Nanobody substitutions against an Archaeoglobus fulgidus protein

Target sequence: MRVAMPILDQKDGLRVAPHFGKARRFYILDLESGKSSVVEIPEAEKGRGRMIAEILREKGVSVVVCRNIGEGALERLKEAGIEVRKTDKSNPDDAVEDLRV

Starting nanobody: QVQLQESGGGLVQAGDSLRLSCTTSGSRYPFLAMGWFRQAPGEEREFGASISLVGTTYYADSVKGRFTISRDNAKNTVYLQMNSLKAEDTAVYYCAASERNGLRRTEEVDYWGQGTQVTVSS

The target was a dinitrogenase iron-molybdenum cofactor biosynthesis domain-containing protein. The site spanned its helix around Asp93 to Glu97, the strands carrying Tyr27 and Leu29, and loop residues including Glu32 and Arg100. Numbering runs sequentially along each chain, not by an antibody scheme. Nothing was measured in a lab: structures were predicted, and each effect was judged from the computed interface. Every round altered the nanobody's best version so far, the reference.

Round 1 changed Arg28 to Ser in CDR1 and Leu53 to Gly in CDR2. Arg28 had grazed the target's Glu32, and Leu53 its Leu29, Val96 and nearby residues. The model found the variant far less likely to bind. No reliable pose emerged; glycine may have loosened CDR2.

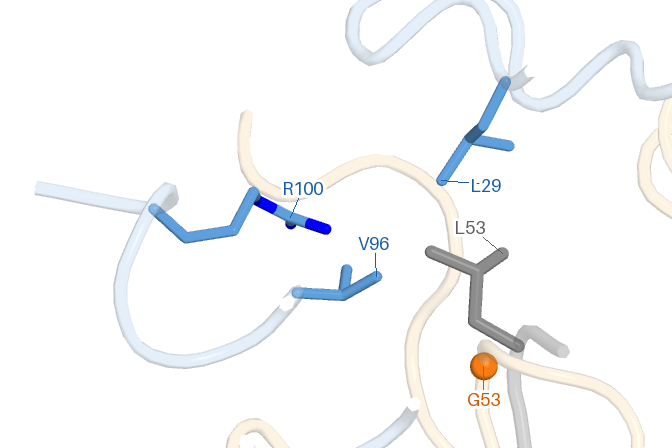
Leu53 to Gly, overlaid on the earlier pose, with the old side chain gray, the new residue orange and the target's Leu29, Val96 and Arg100 blue. Each close-up shows one of several predicted models, with close polar atoms joined by dashes; the text counts only contacts that most of the models share.

Round 2 took Val54 to Leu in CDR2 and Arg100 to Glu in CDR3. The valine had rested on the target's Tyr27 and Asp93, and the arginine had brushed its Glu97. Binding became far less likely, by the model, with no dependable pose. The acidic helix may have repelled the glutamate.

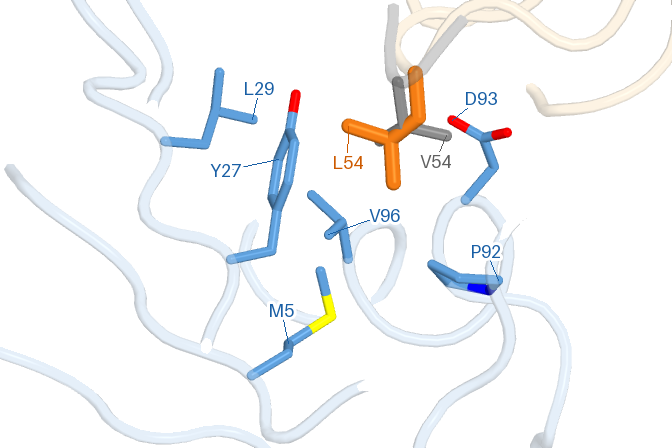
Val54 to Leu by the target's Tyr27, Leu29 and Val96.

Round 3 combined Arg28 to Tyr, Ser52 to Pro and Arg100 to Lys. Ser52, in CDR2, had hydrogen-bonded to the target's Asp93, while both arginines made only glancing contact. This design was predicted far less likely to bind and could not be placed reliably. Proline's inability to donate that bond may have contributed.

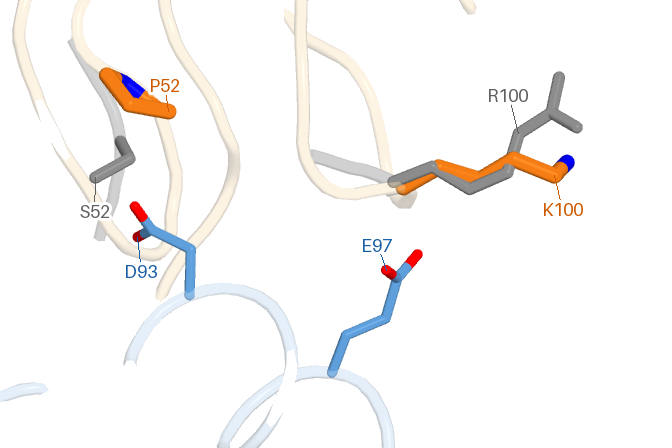
Arg100 to Lys and Ser52 to Pro, overlaid on the earlier pose, by the target's Asp93 and Glu97.

Round 4 changed Val54 to Phe and Thr56 to Arg, both in CDR2, where the old residues had touched the target's Asp93 and, for valine, Tyr27. The model judged the pair more likely to bind, and it became the reference. Phe54 lay against the target's Met5, Tyr27, Leu29, Pro92, Asp93 and Val96, suggesting that the ring filled a largely hydrophobic patch better. Arg56 hydrogen-bonded to the backbone of the target's Asp12 and Leu14, despite the like-charged Arg15 nearby. The binder's Arg28 also gained a salt bridge to the target's Glu32. Neither substitution was tested alone.

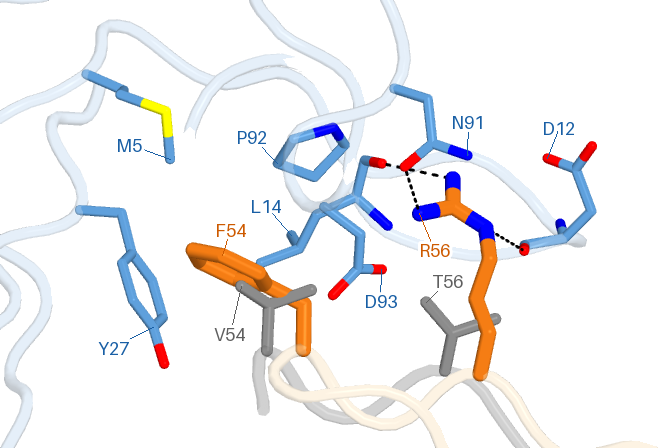
Val54 to Phe and Thr56 to Arg among the target's Met5, Asp12, Leu14, Tyr27 and Asp93.

Round 5 tried Leu32 to Trp in CDR1 with Arg100 to Lys. Leu32 had leaned on the target's Glu97 and Arg100; the binder's own Arg100 hardly reached the target. By the model, binding was far less likely. The pose was uncertain, perhaps because tryptophan crowded the helix.

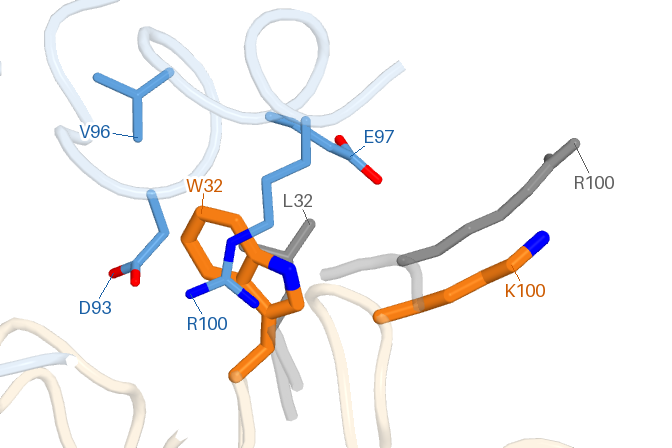
Leu32 to Trp and Arg100 to Lys near the target's Glu97 and Arg100.

Round 6 made three CDR1 substitutions: Tyr29 to Phe, Pro30 to Glu and Phe31 to Ser. Tyr29 had covered the target's Leu31, Glu32 and Arg100, Pro30's backbone had bonded to that arginine, and Phe31 had no steady contact. The model rated the result far less likely to bind and gave no firm pose. Glutamate possibly suited the target's acidic loop poorly.

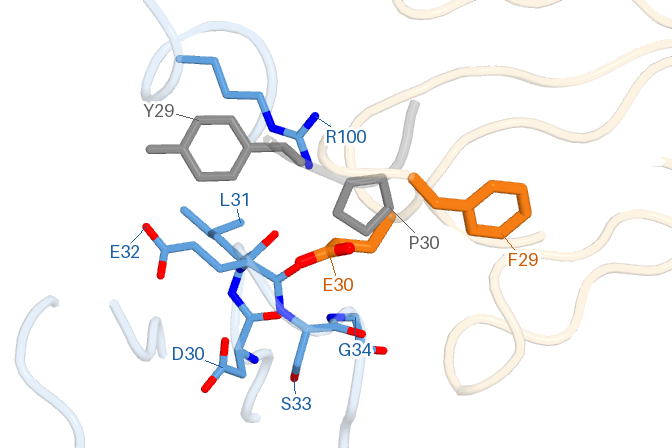
Pro30 to Glu and Tyr29 to Phe, overlaid on the earlier pose, beside the target's Asp30, Glu32 and Arg100.

Round 7 changed Tyr29 to Gln and Ser52 to His, residues that had met the target's Leu31, Glu32 and Arg100, and its Asp93, respectively. The predicted likelihood of binding fell sharply. Gln29 hydrogen-bonded to the target's Arg100 but left the other two, His52 touched Asp93 without bonding, and the binder's Arg28 lost its salt bridge. One new bond apparently could not offset these losses.

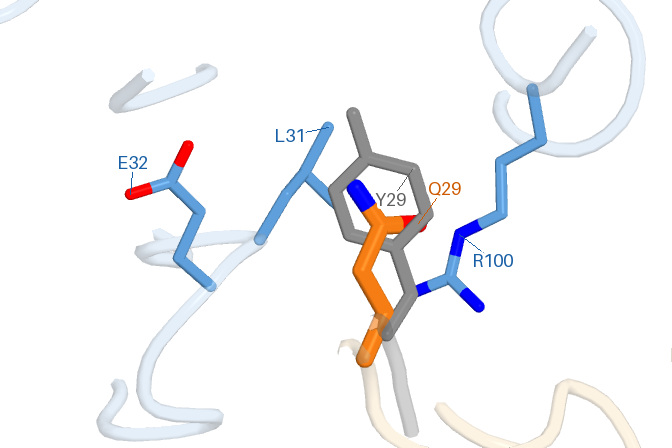
Tyr29 to Gln beside the target's Leu31, Glu32 and Arg100.

Round 8 took Ser52 to Arg, Leu53 to Tyr and Phe54 to Tyr. All three had hydrogen-bonded to the target's Asp93, the latter two through their backbones. The variant was far less likely to bind, by the model, and lacked a credible pose. Three larger side chains may have overfilled this spot.

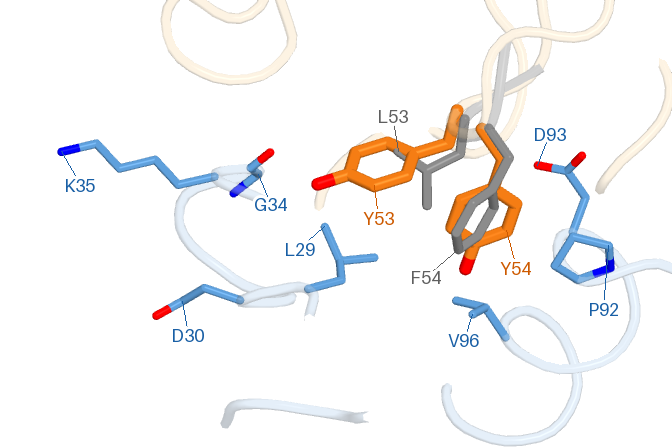
Phe54 to Tyr and Leu53 to Tyr, overlaid on the earlier pose, by the target's Leu29, Asp93 and Val96.

Round 9 paired Pro30 to Gln with Asn101 to Ser in CDR3. The proline's backbone had bonded to the target's Arg100, and the asparagine had contacted its Asp93, Asp94 and Glu97. The model made this design more likely to bind, so both substitutions were kept. Gln30 formed a backbone-to-backbone hydrogen bond with the target's Leu31, which proline cannot donate, and bonded to Glu32's backbone. Ser101 added a side-chain bond to the target's Glu97. Either could explain the gain.

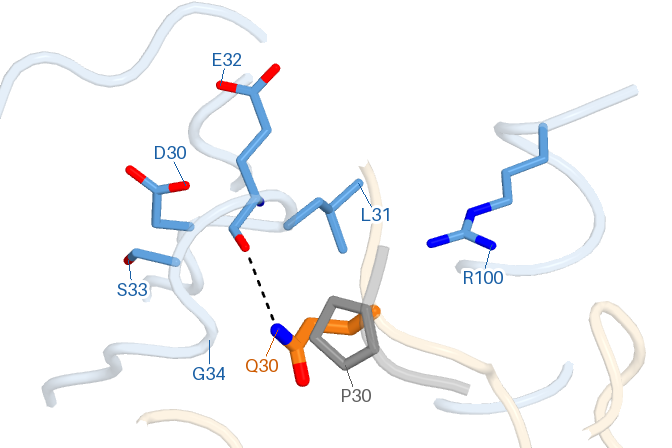
Pro30 to Gln along the target's Leu31, Glu32 and Gly34.

Round 10 changed Phe54 to Lys, on the hydrophobic patch, and Ser101 to Asn, beside the target's Asp94 and Glu97. Modelled binding was far less likely, and no pose was convincing. Asn101 had been tolerated earlier, so a charge on the patch was the likelier cause.

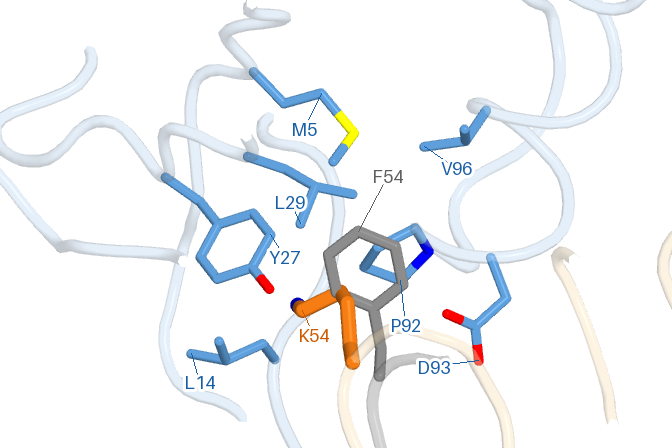
Phe54 to Lys among the target's Met5, Tyr27, Leu29 and Val96.

Round 11 combined Gln30 to Glu, Phe54 to Val and Arg56 to Tyr. These residues had held the target's Leu31 loop, the patch and, in this reference, its Asn91. The model considered the variant far less likely to bind and could not position it reliably. Valine had been workable initially, so the loss probably involved more than reduced packing.

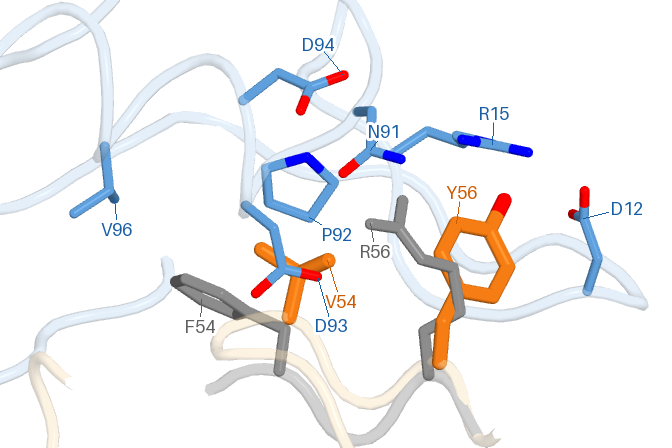
Phe54 to Val and Arg56 to Tyr, overlaid on the earlier pose, near the target's Asn91, Asp93 and Val96.

Round 12 tried Leu32 to Tyr, against the target's Glu97 and Arg100, and Phe54 to Leu, on the patch. Binding was predicted to be far less likely, with the pose unresolved. Tyrosine may have been too bulky, or leucine the wrong shape.

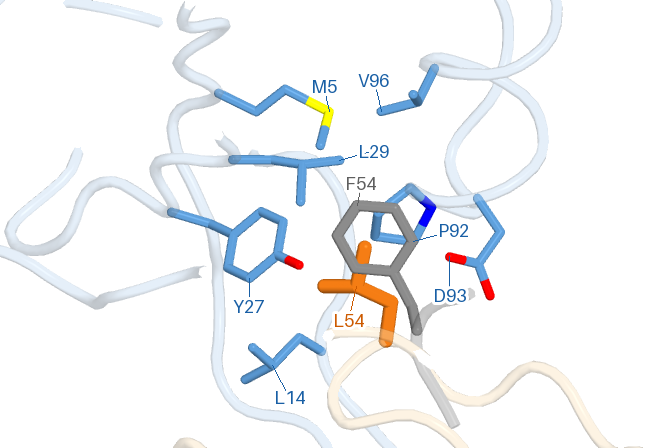
Phe54 to Leu by the target's Met5, Tyr27 and Val96.

Round 13 changed Leu32 to His and Glu99 to Gln in CDR3. Both had touched the target's Arg100, Glu99 only faintly, and Leu32 also its Glu97. By the model, the pair was far less likely to bind. His32 bonded to the backbone of the target's Glu97 and Gln99 to its Arg100, but the binder's Arg56 and Ser101 lost bonds to the target's Asn91 and Asp94. That trade may have been unfavorable, though it hardly explains so large a drop.

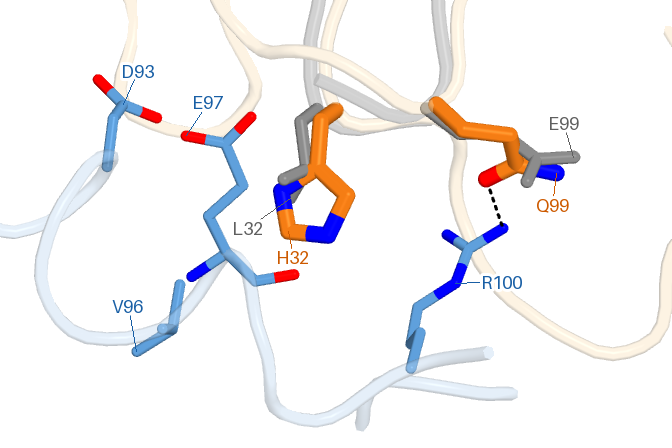
Leu32 to His and Glu99 to Gln near the target's Val96, Glu97 and Arg100.

Round 14 took Leu53 to Tyr, Phe54 to Asn and Arg56 to His, at residues touching the target's Leu29, the patch and its Asn91. The design came out far less likely to bind in the model, without a trustworthy pose. Small, polar asparagine probably covered the patch poorly.

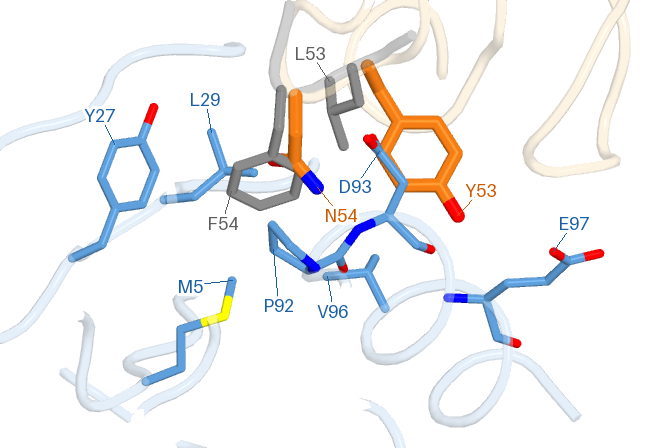
Phe54 to Asn and Leu53 to Tyr, overlaid on the earlier pose, by the target's Tyr27, Leu29 and Val96.

Round 15 changed Leu53 to Arg, Phe54 to Tyr and Ser101 to Arg. The first two had sat on the patch, and the serine had bonded to the target's Asp94 and Glu97. The model put binding as far less likely and settled on no pose. Added bulk and polarity on the patch may have been responsible.

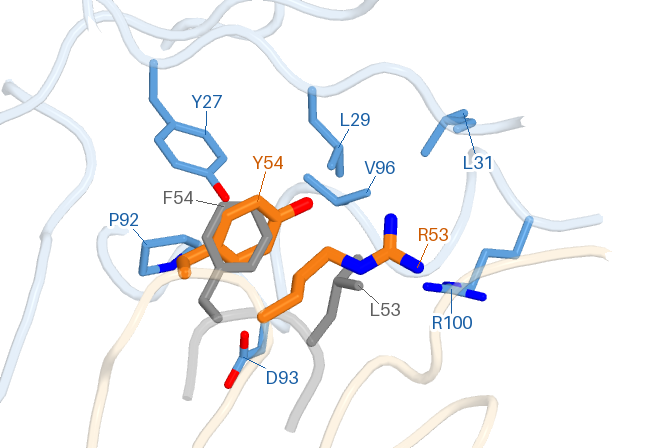
Phe54 to Tyr and Leu53 to Arg near the target's Tyr27, Leu29 and Val96.

Round 16 changed Tyr58 to Lys in CDR2, and Gly102 to Arg and Thr106 to Leu in CDR3. None had steadily touched the target. The variant was more likely to bind, by the model, and became the reference. Arg102 formed a salt bridge with the target's Asp94, a plausible but unisolated cause, while Lys58 and Leu106 made no steady contact.

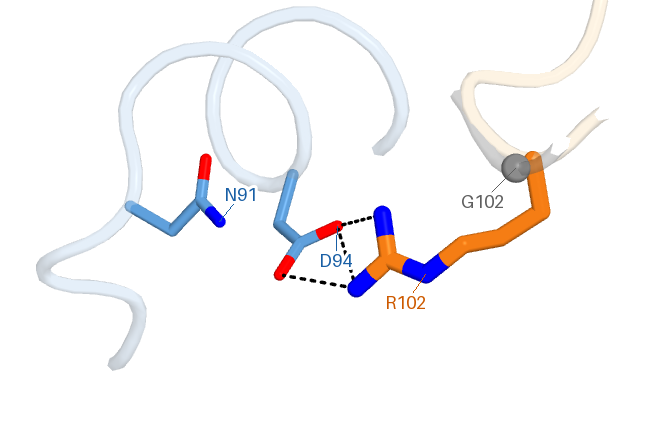
Gly102 to Arg beside the target's Asn91 and Asp94.

That design was the best overall, with a confidently modelled interface, and was predicted far more likely to bind than the start. It carried Gln30, Phe54, Arg56, Lys58, Ser101, Arg102 and Leu106.

Final nanobody: QVQLQESGGGLVQAGDSLRLSCTTSGSRYQFLAMGWFRQAPGEEREFGASISLFGRTKYADSVKGRFTISRDNAKNTVYLQMNSLKAEDTAVYYCAASERSRLRRLEEVDYWGQGTQVTVSS

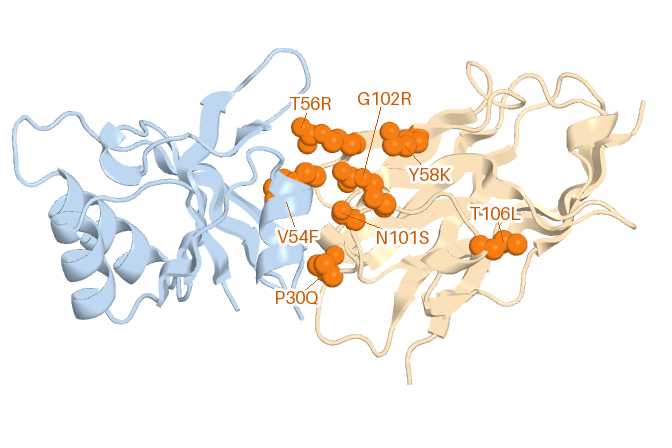
The final complex, target pale blue and binder pale orange, with side chains that differ from the start as orange spheres.

The predictions favored phenylalanine at binder position 54, beside Leu53, on the target's patch of Met5, Tyr27, Leu29, Pro92 and Val96. The acidic helix was best met by small hydrogen-bond donors at binder positions 52 and 101 and by arginines at 56 and 102, which ended up paired with the target's Asp93 and Asp94. Along the target's Leu31 and Glu32, they favored the binder's Arg28, Tyr29 and a neutral donor, Gln30, with Leu32 against the target's Glu97 and Arg100.

They argued against acids at binder positions 30 and 100, rings at 32, and replacing Ser52, Leu53 or Phe54. Because substitutions always came in groups, these preferences remain inferences about individual positions.